Designing a minibinder against hemin binding protein

The target is hemin binding protein from Gammaproteobacteria.

Target sequence: MMFKSKLATFVGALVLAGSSFAAQGIPQSCPGINAIQSEGLPNAGEIFQGMYLAYNVSNYATPSNWVFIMGPVMADSEEMALESSNGLLATMSGTPEPQNDNEGNWICEYDTNEPNVAALAIQADDMISPLRMARYLRRAH

Starting binder: MRNITKEELKEEAREFKEYVEENGGEDFKSEEEMKSFLKFFLRIGYPNFSDEEYDEVLDEVFQ

The predicted pose of the binder on its target:
Amino acid sequence: MMFKSKLATFVGALVLAGSSFAAQGIPQSCPGINAIQSEGLPNAGEIFQGMYLAYNVSNYATPSNWVFIMGPVMADSEEMALESSNGLLATMSGTPEPQNDNEGNWICEYDTNEPNVAALAIQADDMISPLRMARYLRRAH
Amino acid sequence: MRNITKEELKEEAREFKEYVEENGGEDFKSEEEMKSFLKFFLRIGYPNFSDEEYDEVLDEVFQ
């Protein structure tokens, strides 16, 4: 199943990091669900036909900057993707601990009511390198 | 916030495209679909360009 294989390759191994801002130590805690839910998901982008990821960039009242990403969601438009993603955000649960992906990225994984939809906060103290993400996706394959 | 030039963005986009092509490029149905994928992550990684600038860079990368 080509679509499902592509999905597993990219979404499950999503990495957005690089290293370019002030040295922030190892994060001591993940963003709280209430903080993430209160800001919502203002951005979404189509990554494949009809498939979207939604995200927000915030410190979520922590010492670090984070990219919170939710997806994939299937939708007919960006507006519908945002509506769907924010609906799923309301169901989010979990109190994760930051986990290192062995490439210098710190990741928090949250739960939703949809098993095929990931909800991740990625420390973005240095989030600038799509090449680092590409290397991560290759390794996860 | 990292300041890069449009030419540097193009170089990053070219390298990212090569990686994606080597690692699942056949899974994209069209050039447009791959451009959308790359644009999404470029915008997150390098957020200080206009939508038109991302499109211009990717159009050049896919020439």
């Amino acid at each position: 199943m080509m679509f499902k294989s592509k999905l597993a390759t990219f979404v499950g191994a999503l990495v957005l990091a690089g290293s370019s801002f002030a040295a922030q130590g190892i994060p001591q805690s993940c963003p709280g669900i209430n903080a993430i839910q209160s800001e919502g998901l203002p951005n979404a982008g189509e990554i494949f036909q009809g498939m979207y990821l939604a995200y927000n960039v915030s410190n979520y009242a922590t010492p670090s900057n984070w990219v919170f990403i939710m997806g994939p969601v299937m939708a007919d438009s960006e507006e519908m993707a945002l509506e769907s993603s924010n609906g799923l955000l309301a169901t989010m649960s979990g109190t994760p601990e930051p986990q290192n992906d062995n490439e210098g990225n710190w990741i928090c994984e949250y739960d939703t009511n949809e098993p095929n939809v990931a909800a991740l906060a990625i420390q973005a103290d240095d989030m600038i390198s799509p090449l680092r993400m590409a290397r991560y996706l290759r390794r996860a394959h | 916030m990292r300041n890069i030039t449009k030419e540097e963005l193009k170089e990053e986009a070219r390298e990212f495209k090569e990686y994606v092509e080597e690692n699942g490029g056949e899974d994209f149905k069209s050039e447009e679909e791959m451009k959308s994928f790359l644009k999404f992550f470029l915008r997150i990684g390098y957020p200080n360009f206009s939508d038109e600038e991302y499109d211009e860079v990717l159009d050049e990368v896919f020439q």

All structures and effects on binding are computed rather than measured, and may be mistaken.

What happens when the binder takes Glu12 to Gln, Asp27 to Met, Ser36 to Thr and Phe37 to Tyr? The mutant outperforms the start in silico and becomes the reference, the design that further substitutions build on. In a shifted pose, loop residue 27 trades target Lys6 for Phe48. In helix 2, Thr36 gains target Ile47, while Tyr37 keeps Ile47 and Phe48 but leaves Phe10. Gln12 makes no steady contact. Covering this hydrophobic patch may outweigh a lost hydrogen bond between binder Glu33 and the target's Gln49 backbone.

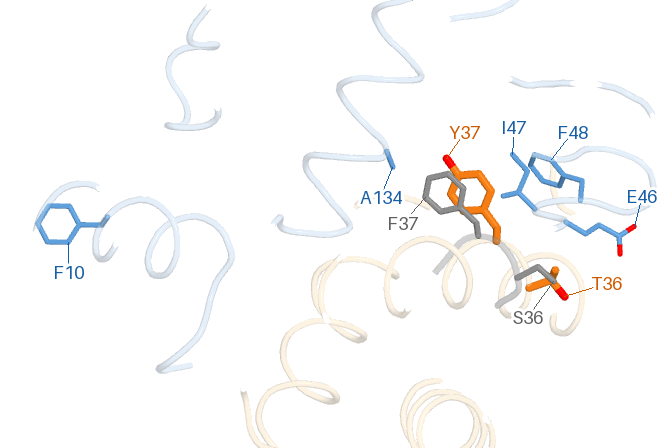
Phe37 to Tyr and Ser36 to Thr, with old side chains gray, new ones orange, and target residues, including Ile47 and Phe48, blue. Here and below, any dashes link polar atoms that lie close in one sampled model; the discussion ignores those that don't recur across predictions.

How about Tyr19 to Asn with Gly45 to Leu? This pair underperforms badly in silico, with no reliable pose. Tyr19, in helix 1, lay against target Leu131 and Arg135, while Gly45, in helix 2, grazed the area around target Pro130. Lost packing or crowding could be responsible.

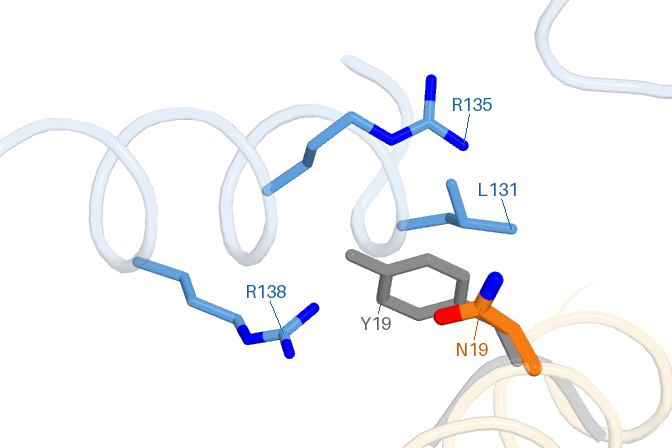
Tyr19 to Asn, overlaid on the reference pose beside target Leu131 and Arg135.

What do Arg2 to Ala, Phe40 to Tyr and Phe41 to Leu bring? The mutant falls far below the reference in silico and cannot be placed confidently. Arg2 only brushed the target, but Phe40 covered target Gly45, Ile47, Leu53 and Tyr55, and Phe41 reached Leu53, Pro130, Met133, Ala134 and Leu137. A hydroxyl may be costly to bury here, and leucine may leave a gap.

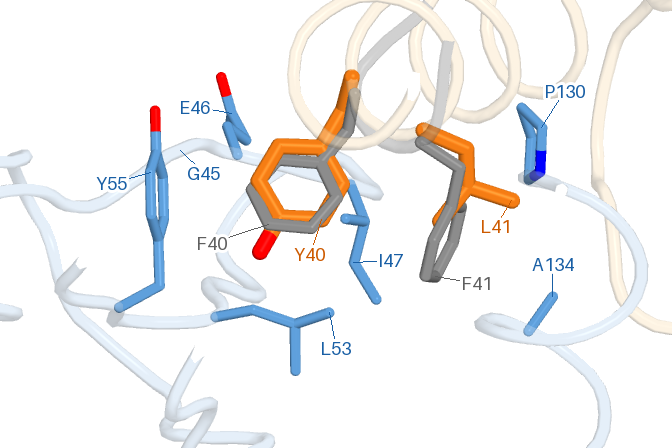
Phe40 to Tyr and Phe41 to Leu, overlaid near target Ile47, Leu53, Tyr55 and Pro130.

And Asn23 to Tyr with Leu42 to Tyr? The mutant underperforms in silico, its placement uncertain. Asn23 skimmed target Arg138, and Leu42 rested on target Pro130. Either ring might be too bulky.

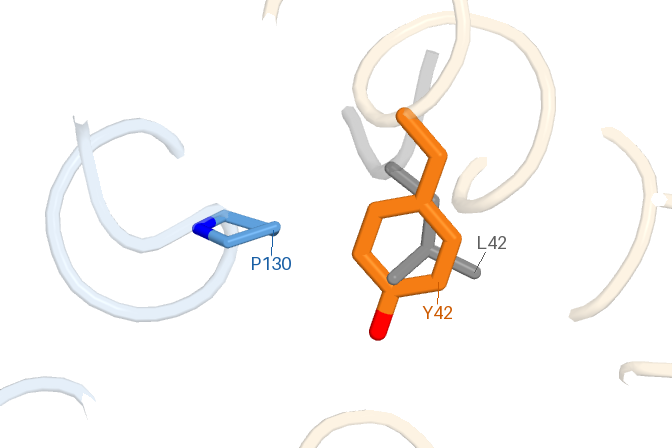
Leu42 to Tyr, overlaid beside target Pro130.

What would you expect from Phe16 to Trp and Glu33 to Arg? In silico they underperform severely, yielding no convincing complex. Phe16 fitted against target Pro130, Leu131 and Ala134, where tryptophan may lack room. The charge reversal beside target Phe48 could also contribute.

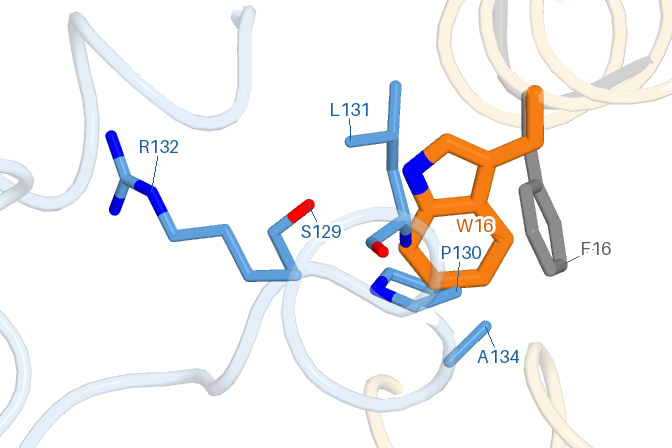
Phe16 to Trp, overlaid near target Pro130, Leu131 and Ala134.

How does Phe40 to Tyr fare alongside Tyr37 to Leu? Again the mutant greatly underperforms in silico, without a dependable pose. It removes the ring that met target Ile47 and Phe48. Both mutants carrying Tyr40 fare poorly, casting suspicion on the hydroxyl, though neither isolates it.

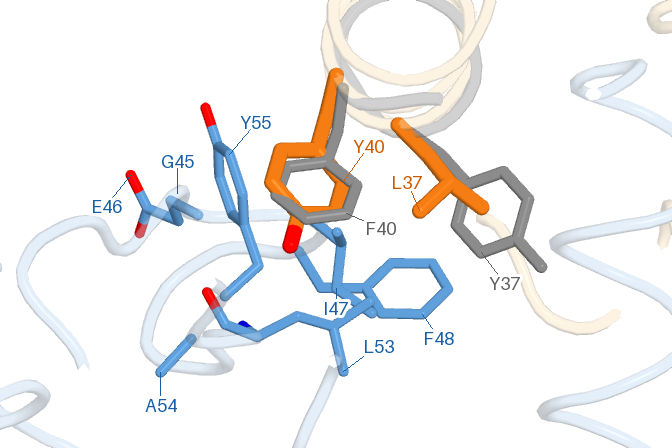
Phe40 to Tyr and Tyr37 to Leu, overlaid near target Ile47, Phe48 and Tyr55.

What if Tyr19 to Asn accompanies Ile44 to Val? This mutant outperforms the reference in silico and replaces it. Asn19 keeps target Leu131 but releases Arg135, and Val44 keeps target Tyr55 and Met133 but releases Val67. The pose shifts, taking Tyr37 off target Ile47. These losses do not explain the gain, though smaller side chains might let the helices settle better.

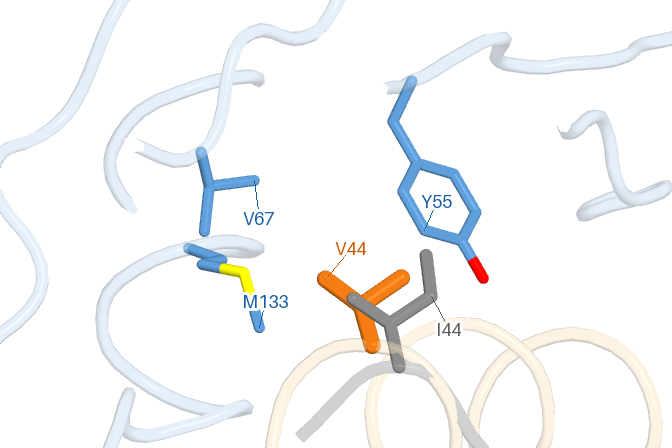
Ile44 to Val among target Tyr55, Val67 and Met133.

Where do Asn23 to Asp and Gly24 to Ala lead? Together they outperform the reference in silico, and both are kept. Asn23 hardly reached target Arg138, whereas the negative Asp23 forms salt bridges with Arg135 and Arg138. Ala24 now brushes Arg138 and may steady helix 1, since alanine favors a helix more than glycine does.

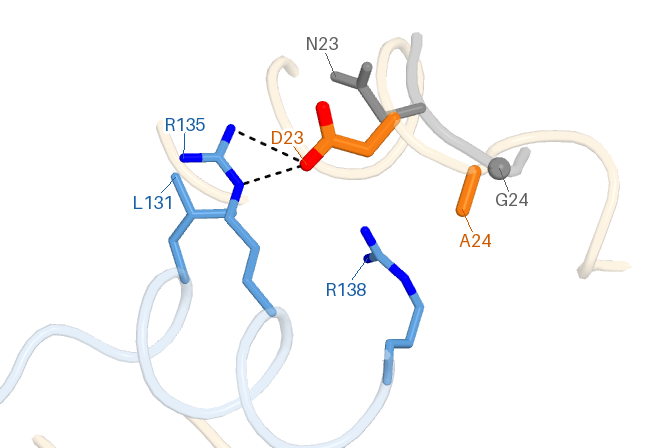
Asn23 to Asp and Gly24 to Ala near target Arg135 and Arg138.

What about Phe16 to Asn, Asp23 to Asn and Tyr37 to Lys? The result underperforms heavily in silico, and no trustworthy pose emerges. Gone are the ring on target Pro130 and Leu131, the charge facing the arginines, and the ring on target Phe48. Polar replacements probably suit the hydrophobic patches poorly.

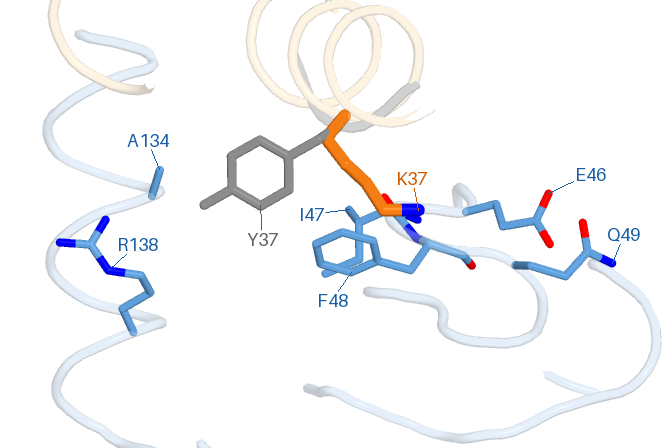
Tyr37 to Lys, overlaid near target Phe48, Ala134 and Arg138.

How do Arg2 to Lys, Asp23 to Asn, Glu33 to Asp and Val44 to Ile compare? Conservative as they look, they underperform by a wide margin in silico. Lys2 gains a salt bridge to target Asp126, but Asn23 loses the arginines and the shorter Asp33 leaves target Phe48. Ile44 keeps valine's partners. The losses seem to outweigh the new bridge.

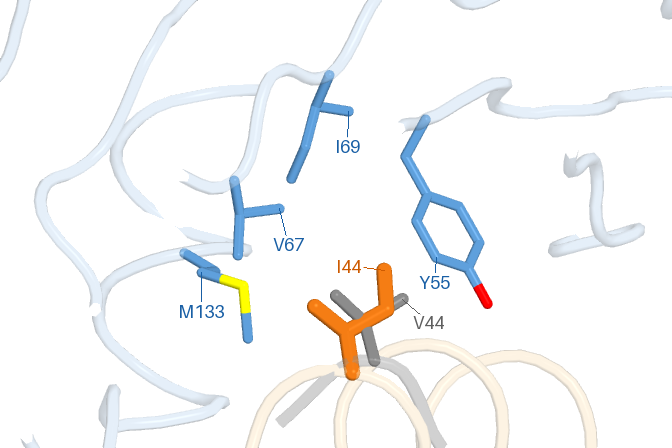
Val44 to Ile beside target Tyr55, Val67 and Met133.

What follows from Ile4 to Ala, Leu42 to Phe and Val44 to Ile? This mutant, too, underperforms sharply in silico. Positions 4 and 42 lose faint contacts, and Ile44 holds target Tyr55 but not Val67 or Met133. As the pose shifts, target Arg138 switches from binder Asp23 to Glu26, and Phe41 leaves target Ala134 and Leu137. New packing by binder Met27 and Tyr37 apparently cannot compensate.

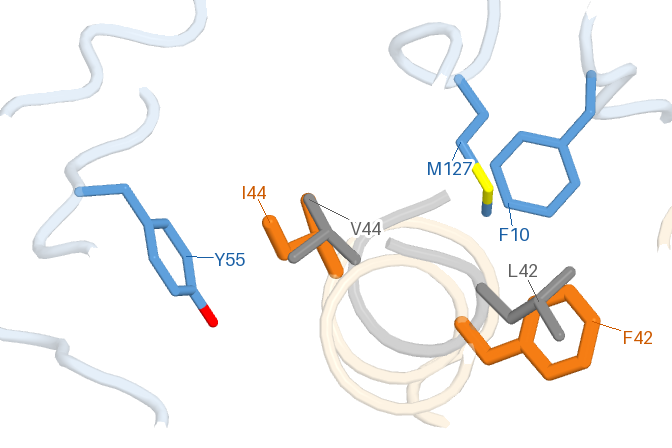
Val44 to Ile and Leu42 to Phe near target Phe10, Tyr55 and Met127, with the old binder overlaid on the new pose.

What is your guess for Met1 to Arg, Phe16 to Val, Asp23 to Trp and Phe41 to Leu? In silico the mutant trails far behind. The pose moves and position 1 leaves target Ala124. Val16 retains only target Pro130, Leu41 loses target Leu53 and Leu137, and Trp23 leans on target Arg138 without the salt bridges. Thinner packing and lost charge pairing are both plausible causes.

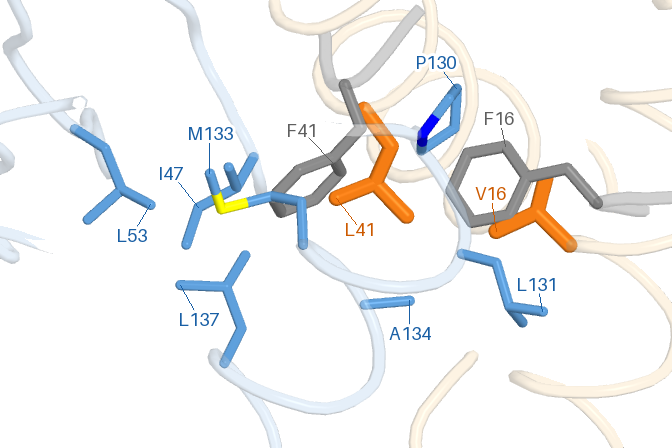
Phe41 to Leu and Phe16 to Val among target Leu53, Pro130, Leu131 and Leu137.

How does the binder respond to Phe28 to Tyr, Tyr37 to Phe and Gly45 to Val? It underperforms drastically in silico, adopting a different pose. Tyr28 stays on target Phe48, but position 37 abandons Phe48 and Ala134 for target Phe10 and Ala13, and Val45 merely grazes target Leu14 and Met127. Phe37 also met Phe10 at the start, so the Tyr37 hydroxyl may help select the pose.

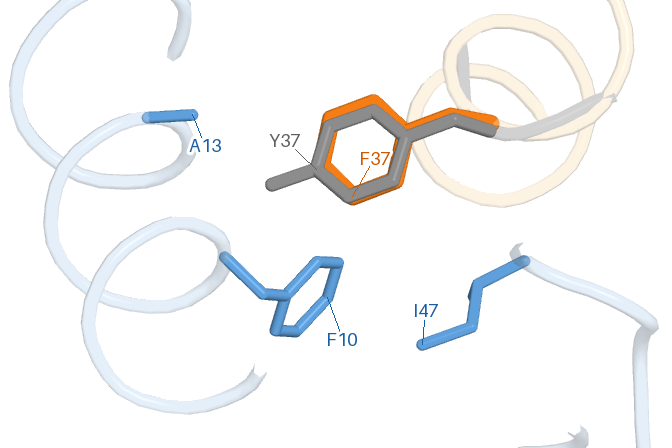
Tyr37 to Phe near target Phe10, Ala13 and Ile47, with the old binder overlaid on the new pose.

What comes of Phe41 to Leu, Leu42 to Asn and Gly45 to Leu? The mutant outperforms the reference in silico and takes its place. Leu41 holds only target Pro130, which Asn42 just brushes, but Leu45 spreads over target Ile128, Ser129, Pro130 and Met133. Binder Glu15, Val20 and Asp23 gather on target Leu131, although Asp23 loses its salt bridges and Met27 leaves target Phe48. Leu41 and Leu45 each appeared in poor mutants before, so perhaps shrinking one position makes room for enlarging the other, a helical turn away.

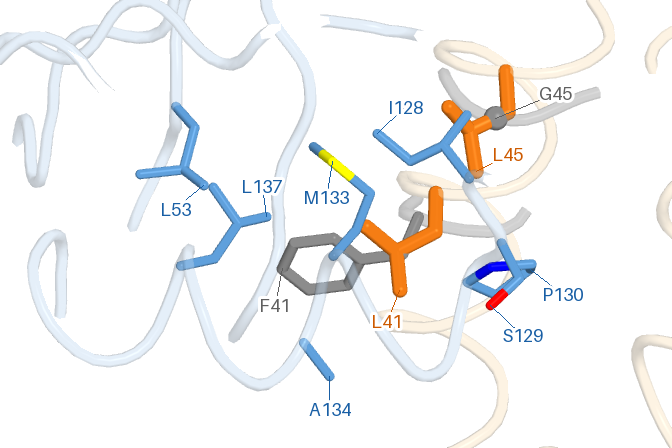
Phe41 to Leu and Gly45 to Leu around target Ile128, Pro130 and Met133.

And Asp23 to Leu, Leu41 to Phe and Arg43 to Ser? They underperform steeply in silico, leaving the pose unresolved. Asp23 lay on target Leu131, and Arg43 lightly touched target Ala44, Tyr55 and Glu78. The restored Phe41 may compete with Leu45 for space at target Pro130, though it cannot be blamed alone.

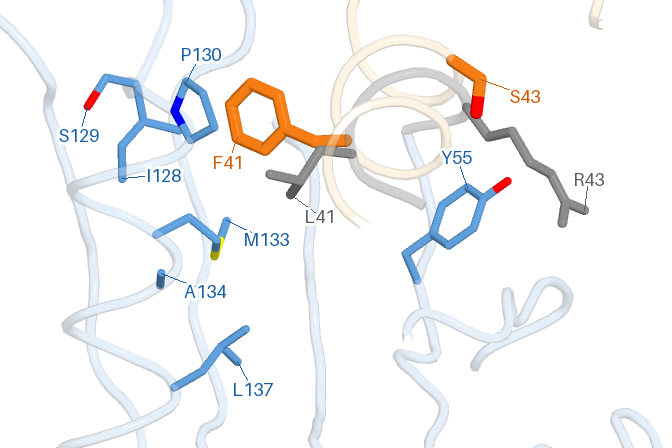
Leu41 to Phe and Arg43 to Ser, overlaid near target Tyr55, Pro130 and Met133.

What happens with Phe28 to Ile, Tyr37 to Leu and Arg43 to Tyr? The mutant greatly underperforms in silico, with no credible placement. Phe28 rested on target Phe48, while Tyr37 spanned target Ile47, Phe48, Ala134 and His141, hydrogen bonding to the histidine. Leucine offers neither ring nor hydroxyl, which may explain part of the drop.

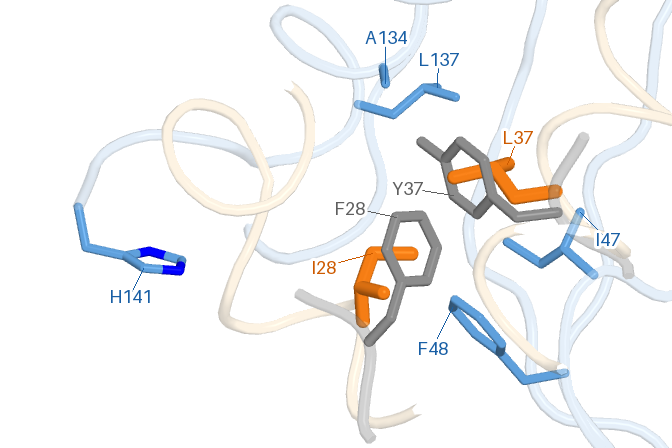
Tyr37 to Leu and Phe28 to Ile, overlaid near target Ile47, Phe48 and His141.

The best design is therefore the reference that acquired Leu41, Asn42 and Leu45, on top of Gln12, Asn19, Asp23, Ala24, Met27, Thr36, Tyr37 and Val44. It far outperforms the start in silico, with a confidently predicted interface.

Final binder: MRNITKEELKEQAREFKENVEEDAGEMFKSEEEMKTYLKFLNRVLYPNFSDEEYDEVLDEVFQ

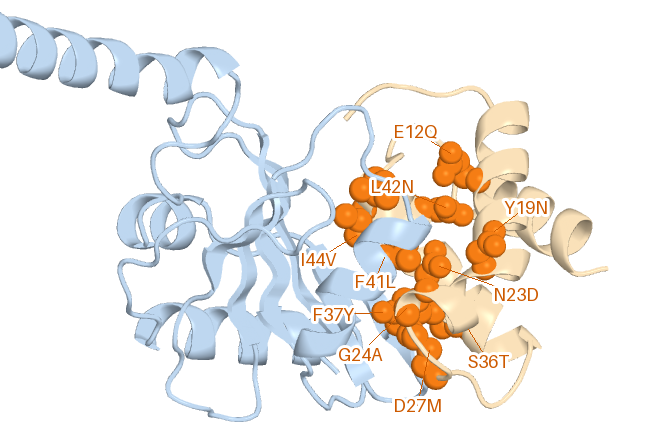
The final complex, with the target pale blue, the binder pale orange and substituted side chains as orange spheres.

So what does this target want? The predictions favor hydrophobic coverage of both its strands and its helix at Pro130. On the strands, they favor binder Phe28 and Glu33 against Phe48, Thr36 against Ile47, phenylalanine at 40 and a compact valine at 44 against Tyr55, and tyrosine at 37 reaching across to His141. Around the target helix, they favor binder Phe16, a small Ala24, and leucines together at 41 and 45. Aspartate at 23 is retained, although its salt bridges appear dispensable.

The predictions discourage a hydroxyl at binder position 40, resizing Phe16, replacing Tyr37, aromatic rings at 42, and Phe41 alongside a bulky residue 45. Because every mutant combines substitutions, each preference is an inference that may depend on its neighbors.